Design review of a minibinder against a DUF2815 family protein

A phenylalanine on a loop is the most distinctive residue of this site on the target, a DUF2815 family protein: a large hydrophobic ring on a surface that is mostly polar and charged. The binder is a helical design of 65 residues. All structures here are computed, and each change in binding is a model's estimate of the interface, not a measurement.

Target sequence: MSIHTLKNVRLSFDHLHQPQVQPDGKKSYGASFIFAPNHPAKAEIDAAIKAVAKDKWGAKGDVELKALTAAGRVCLRNGDTKTYDGYPGNWFISTSSKTRPQVIDKDTTPLDESSGRPYGGCYVVASIEVWAQDNAFGKRINATLRWVQFMRDGDAFGGGKPVNPDEFAPLADEEYADLV

Starting binder sequence: QHKTFEYNPDATPEQTYEQFAELFKELRKVLSPEEYELFLSSFNFDDEGDLAAAIEIYNAIVAKQ

Co-folded model of the target and the binder:
């Protein structure tokens, strides 16, 4: 497993303060982080995925990883497979945590739900742990979310839920991508 | 008779979670307590690729009954 710090990635589908409650009553926190194909995270996470697959499956690591990639069982995925705003043309990494991740502001001050940030569509620094799963229900390359730091504002998503297009459309601000 | 599930590749994380919740109701009927606990720990419930894999497992189990 390996720990990575991803800077200037766009927050999406976040459950950082309020978890999703699982069917067994367990809480799950997480978020997806969106970035352009030329973002440094692409190469860094590709390399991490290969490394954890090799550490887990040895000589079979590349064959297993190709199968998992084709099956959508890898944390880093192509956003062109999605129709929701911000994803086409980009990559994303899905993360989760059984425990609440640390959430901090630009100055490292802790944030809570009342802070109004981070929010879907803003840009953050995210710390994740990449690891390989192999058990009776199968193999997967996972990303565990460790902490999130608000970095800067972005055009807010509608929380993954489409807004009424007759009134306005969700903002996609490609002019802010990778510049600030 | 067993409920059938179909994969939706356009599901959002929230929609994927809702479909998983329905699947879990059915899985509790066909898995042992130990198998059910392992199943819960083996998937990211807001990932539609994981939902597709979980549906395939469920369908294979019920096809043997």
């Amino acid at each position: 497993m390996s720990i990575h710090t991803l800077k200037n990635v766009r927050l999406s589908f976040d459950h950082l303060h309020q978890p999703q409650v699982q069917p067994d009553g367990k809480k799950s926190y997480g978020a997806s982080f969106i970035f352009a194909p030329n973002h440094p995270a692409k190469a860094e996470i590709d390399a991490a995925i290969k490394a954890v697959a090799k550490d887990k499956w040895g000589a079979k690591g590349d064959v297993e990883l190709k199968a998992l990639t084709a099956a959508g069982r890898v944390c880093l995925r192509n956003g062109d497979t999605k129709t929701y705003d911000g994803y086409p043309g980009n990559w994303f990494i899905s993360t989760s945590s059984k425990t609440r991740p640390q959430v901090i502001d630009k100055d490292t001050t802790p944030l809570d739900e009342s802070s109004g940030r981070p929010y879907g569509g803003c840009y953050v620094v995210a710390s994740i742990e990449v690891w390989a799963q192999d058990n009776a229900f199968g193999k997967r390359i996972n990303a565990t979310l460790r902490w999130v730091q608000f970095m800067r504002d972005g055009d807010a998503f509608g929380g993954g839920k489409p807004v009424n297009p007759d009134e306005f459309a969700p903002l996609a601000d490609e002019e802010y991508a990778d510049l600030v | 008779q067993h409920k059938t599930f179909e994969y939706n590749p356009d599901a959002t994380p929230e929609q994927t979670y809702e479909q998983f919740a329905e699947l879990f109701k059915e899985l509790r009927k066909v898995l042992s307590p130990e198998e059910y606990e392992l199943f819960l720990s083996s998937f990211n419930f807001d990932d539609e690729g994981d939902l597709a894999a979980a549906i395939e497992i469920y369908n294979a189990i019920v096809a043997k009954q």

In the starting design, which is the first lead, binder L38, F39, S42, F43 and I57 gather around target F137. Binder D47, E48 and D50 form salt bridges with a basic patch made of target R73, R77, K82 and R140. The binder's first helix lies along target V21, Q22 and P23.

1. N44V, in the binder loop between the second and third helices, leaves predicted binding essentially unchanged. The asparagine only grazes target S94, S96 and R140. Valine rests against R140, while binder S42 stops packing against target F137, an apparently even exchange. The starting design remains the current lead.

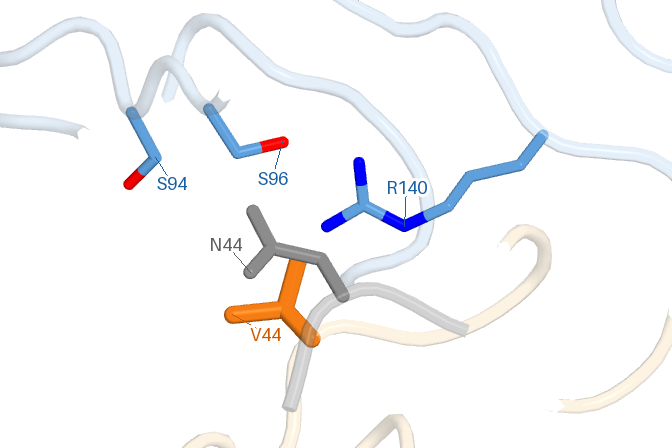
N44V is shown with target S94, S96 and R140, with the old side chain in gray, the new one in orange and target residues in blue. Dashes in these pictures mark polar contacts in a single prediction; the text counts only contacts that most of the models share.

2. P33D, in the second helix, brings neither a predicted gain nor a loss. Neither side chain holds a lasting contact with the target, which probably explains the indifference. Some contacts rearrange elsewhere, including a new backbone hydrogen bond from binder A11 to target Y84, but the substitution is not kept.

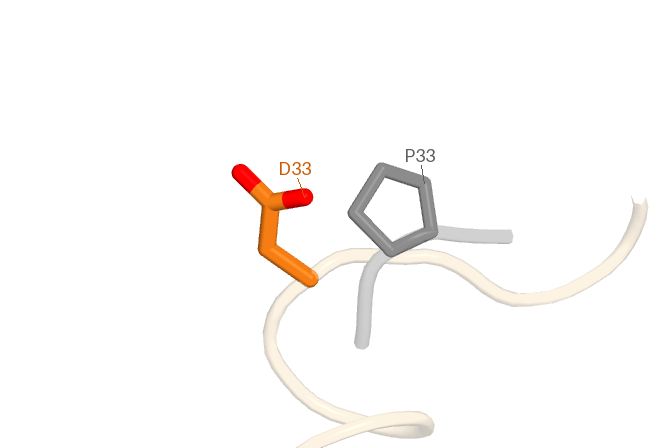
P33D is shown with no target residue near enough to draw.

3. E37W with L38Y, both in the second helix, gives a large predicted loss. In the current lead, binder E37 pairs with target K26, and binder L38 lies against target N135, A136 and F137. The variant cannot be placed reliably on the target, so its contacts are unknown. Losing the charge pair or crowding the loop with aromatic bulk could each be responsible.

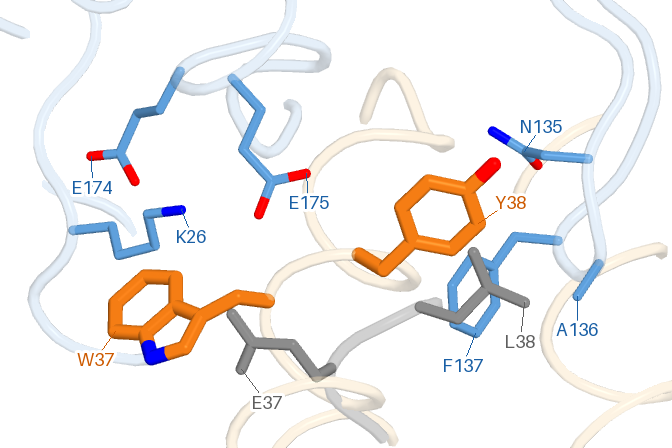
E37W and L38Y are shown with target residues including K26, N135, A136 and F137.

4. G49D, early in the third helix, produces a large predicted gain and becomes the current lead. Glycine only skims target A71, G72, R73 and R77, whereas aspartate lies against R77 and forms salt bridges with R77 and K82. The binder also shifts: its F20 meets target P23, its L31 meets target F137 and its Y36 hydrogen-bonds to target D24, while its T12 and P13 leave target F13. An acid plausibly suits this basic patch, though the benefit may owe as much to the new pose.

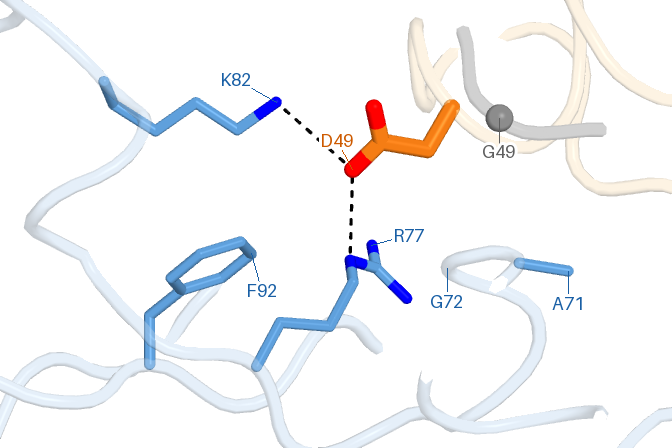
G49D is shown with target A71, G72, R77, K82 and F92.

5. E48W, at the neighbouring helix position, causes a large predicted loss. The glutamate forms a salt bridge with target K82 and both hydrogen-bonds to and leans against target Y84. Tryptophan hardly reaches either, and the binder moves, separating its F20 from target P23. A large ring seems a poor replacement for these polar interactions.

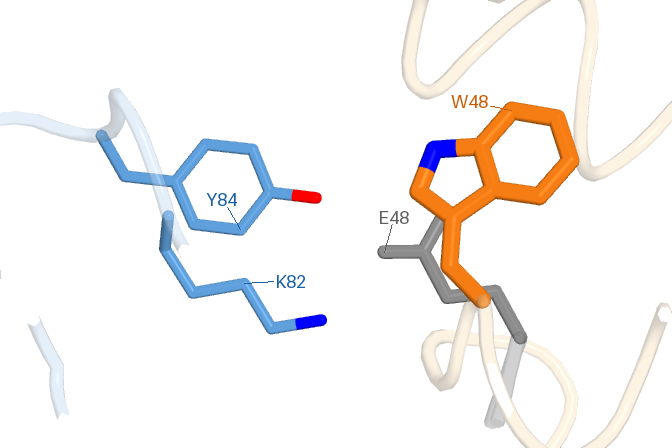
E48W is shown beside target K82 and Y84.

6. F43T with D49Y results in a large predicted loss. Binder F43, in the loop after the second helix, sits against target F137 and R140, while binder D49 pairs with target R77 and K82. No dependable arrangement of the complex emerges for the variant. It removes an aromatic contact and swaps an acid for a bulky ring at once, so the blame cannot be divided.

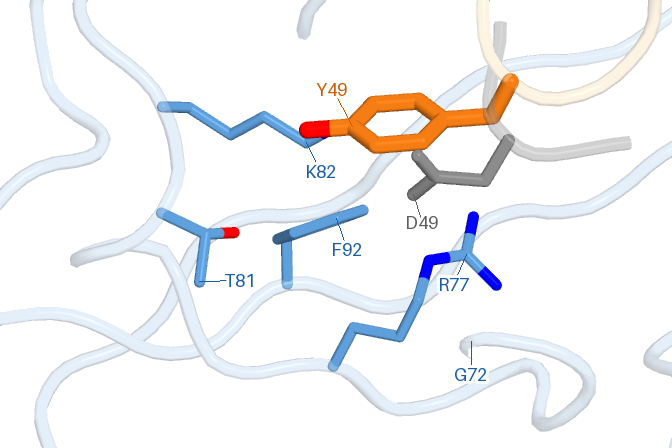
D49Y is shown with the variant laid onto the earlier design's pose, near target G72, R77, T81, K82 and F92.

7. D50Q with A53D, both in the third helix, yields a predicted gain, and both pass into the current lead. Binder Q50 stays against target R140 but gives up the salt bridge. Binder D53 forms salt bridges with target R73 and R140, which alanine only brushed. In effect the negative charge moves one helical turn, to where it reaches both arginines. That may explain the gain, although neither substitution is tested alone.

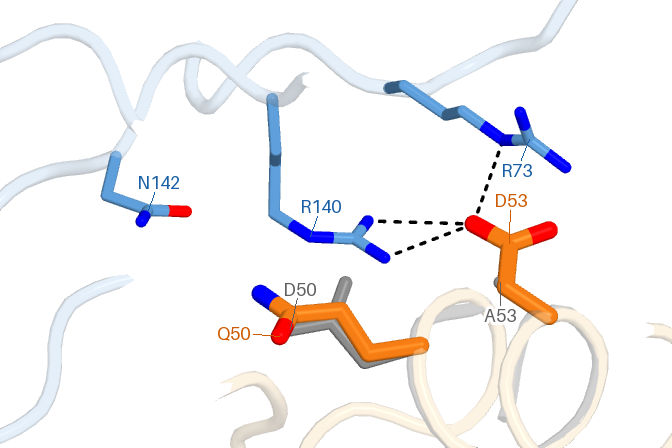
D50Q and A53D are shown with target R73, R140 and N142.

8. F20K, in the first helix, gives a predicted gain and is carried forward. Lysine preserves the phenylalanine's contact with target P23 and adds a hydrogen bond to target Q22. Elsewhere, binder D46 trades its hydrogen bond to target Q20 for bonds to Q22 and S28, and binder L40 settles against target D24. A long carbon chain with a polar tip appears well matched to a proline beside a glutamine.

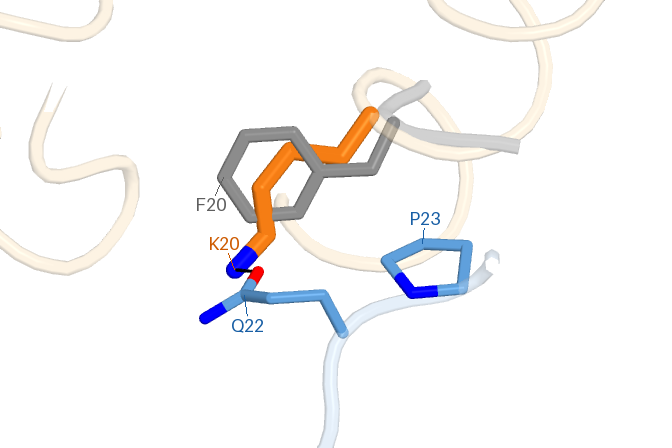
F20K is shown beside target Q22 and P23.

9. L40K with D47T leads to a large predicted loss. In the second helix, binder K40 turns the leucine's contact with target D24 into a salt bridge, but comes close to the similarly charged target K26. In the following loop, binder D47 pairs with target R77 and hydrogen-bonds to target S94, whereas threonine keeps only a faint touch on S94. Those lost bonds are a likely cause, perhaps compounded by repulsion at the lysine.

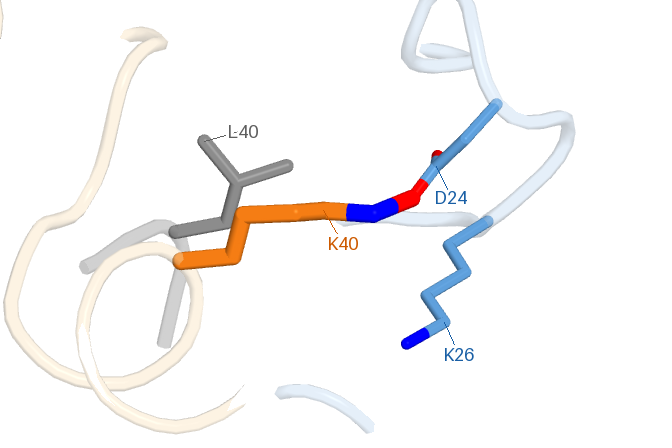
L40K is shown with target D24 and K26.

10. F39V with D53N comes out as a predicted loss. Binder V39, in the second helix, still meets target F137, though with a smaller side chain. Binder N53 stays against target R73 and hydrogen-bonds to the backbone of target A71, but the salt bridges to R73 and R140 disappear. Binder L38 also loses target F137. Either thinner hydrophobic cover or the missing charge could account for the result.

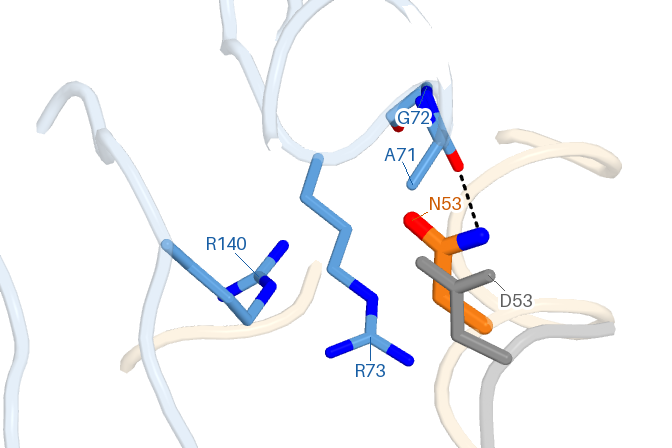
D53N is shown with target A71, G72, R73 and R140.

11. D47L, on its own, gives a predicted loss. Leucine rests against target S94 but can make neither the aspartate's hydrogen bond to it nor the salt bridge to target R77. Binder E48 and D49 also stop packing against target Y84 and R77, respectively. This single substitution suggests that the loop aspartate's polar bonds matter and help seat its acidic neighbours.

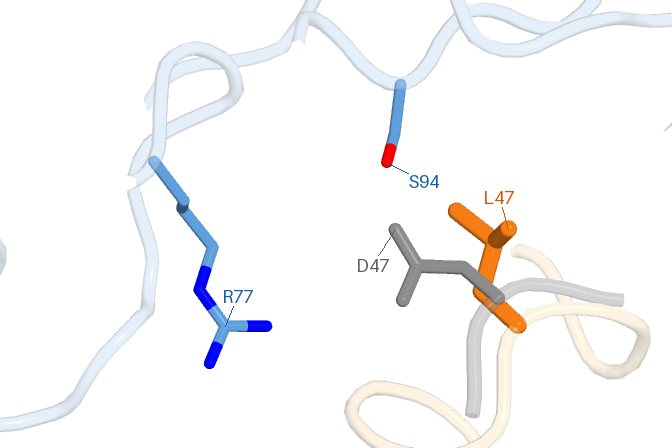
D47L is shown beside target R77 and S94.

12. E35S, in the second helix, makes no appreciable difference to predicted binding. Glutamate and serine alike lie at the very edge of contact with target F137, so there is probably little to lose by shortening the side chain. The current lead keeps E35.

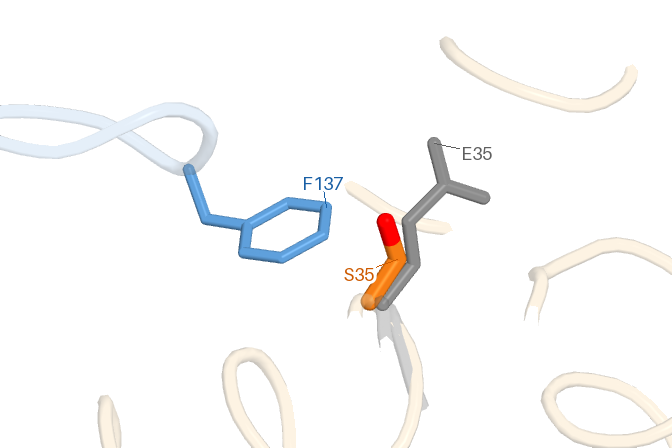
E35S is shown near target F137.

13. With F24M and I57T together, predicted binding holds level. Binder M24, in the first helix, retains the phenylalanine's contacts with target P23 and D24 and also reaches Q22. Binder T57, in the third helix, meets target F137 as isoleucine does. The preserved packing may be why the pair is tolerated, even though binder E56 loses its salt bridge to target R73. Neither substitution is adopted.

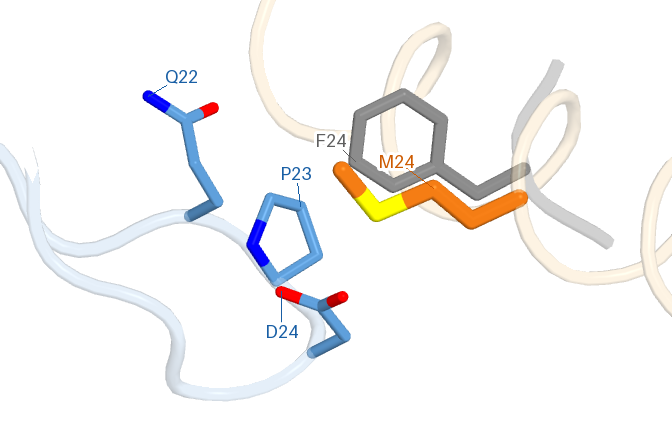
F24M is shown with target Q22, P23 and D24.

14. S42Y, at the end of the second helix, incurs a large predicted loss. The serine hydrogen-bonds to target N135 and has backbone hydrogen bonds with target Q133 and R140. Tyrosine spreads across target Q133, N135 and F137 through R140, bonding instead to the backbone of K139, while binder F43 comes away from target F137 and R140. Despite its broad contact, the ring seems to disrupt a close fit that a small residue allows.

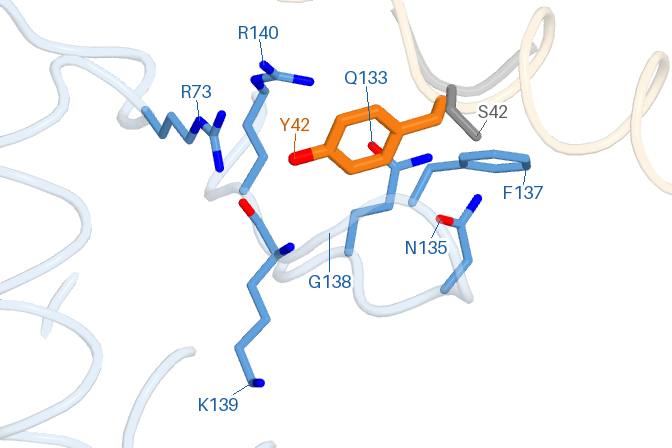
S42Y is shown with target R73, Q133, N135, F137, G138, K139 and R140.

15. Y17Q, in the first helix, is predicted to be neutral. The tyrosine's packing against target P23 gives way to a hydrogen bond from glutamine to the backbone of target V21. One interaction apparently makes up for the other, and the current lead stands.

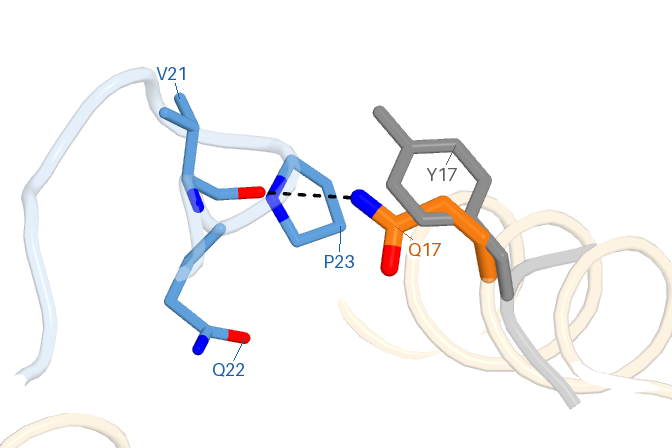
Y17Q is shown with target V21, Q22 and P23.

16. L40E with D49Q shows no clear predicted gain or loss and is not retained. Binder E40 touches target D24, as leucine does, and adds contact with target K26 and a salt bridge to K98, although its charge now sits near that of D24. Binder Q49 gives up the salt bridges to target R77 and K82 and rests against G72. The new charge pair may offset the lost ones, or the charge at binder position 49 may be dispensable in this setting.

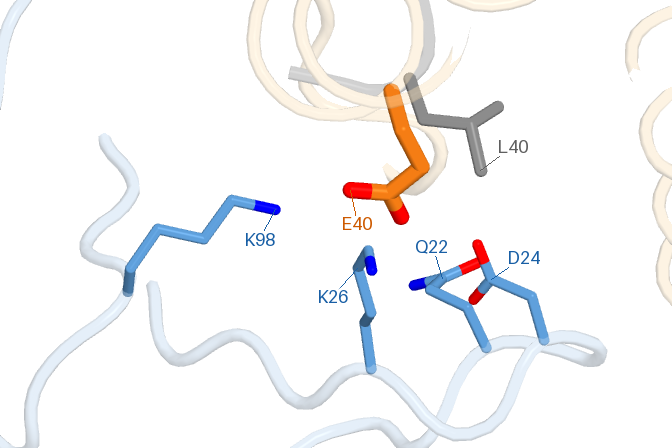
L40E is shown with target Q22, D24, K26 and K98.

17. E35V with D53S leaves predicted binding about where it is, and the current lead is unchanged. Binder V35 packs against target F137, which glutamate scarcely reaches, while binder L31 and I61 lose that ring. Binder S53 forfeits the salt bridges to target R73 and R140. The contacts do not readily explain why this costs so little: valine may compensate, or the aspartate may matter less than its bonds suggest.

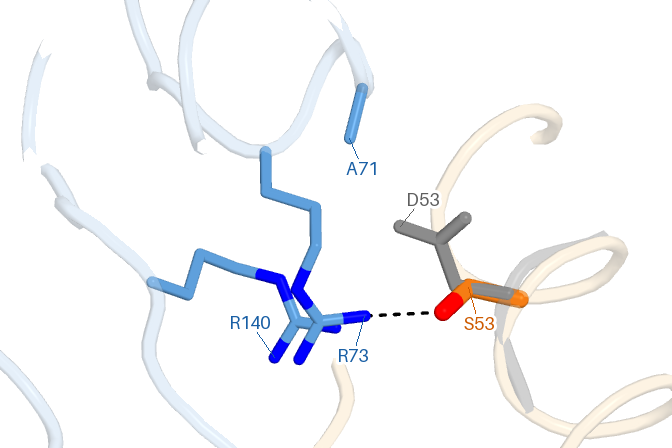
D53S is shown with target A71, R73 and R140.

The best design overall is variant 8, which carries G49D, D50Q, A53D and F20K. It shows a large predicted gain over the start, and its interface is modelled with confidence.

Final binder sequence: QHKTFEYNPDATPEQTYEQKAELFKELRKVLSPEEYELFLSSFNFDDEDQLADAIEIYNAIVAKQ

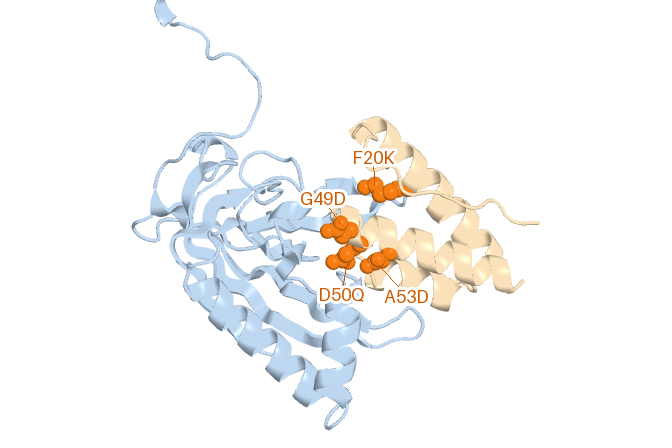
The whole final complex is shown with the target in pale blue, the binder in pale orange and side chains that differ from the start as orange spheres.

The predictions favor a binder that presents acidic side chains to target R77 and K82. Single substitutions support aspartate at binder position 47, glutamate at 48 and aspartate at 49, although glutamine at 49 is tolerated alongside L40E. Facing target R73 and R140, binder Q50 with D53 is favored as a pair, but the need for an acid at 53 is uncertain, since serine serves about as well when accompanied by E35V.

Around target F137, the favored design offers hydrophobic side chains at binder positions 31, 38, 39, 43, 57 and 61, with a small hydrogen-bonding serine at 42. Binder L38, F39 and F43, like the E37 that pairs with target K26, are prudent to keep, though the evidence for each comes from paired substitutions. Along target Q22 and P23, the predictions prefer lysine to phenylalanine at binder position 20 and accept glutamine at 17. They also accept methionine at 24 together with threonine at 57, and show latitude at binder positions 33, 35 and 44.

The changes to avoid are hydrophobic replacements for the acids at binder positions 47 and 48, and a bulky ring at 42. Every variant that introduces tryptophan or tyrosine at this interface, alone or in a pair, carries a large predicted loss.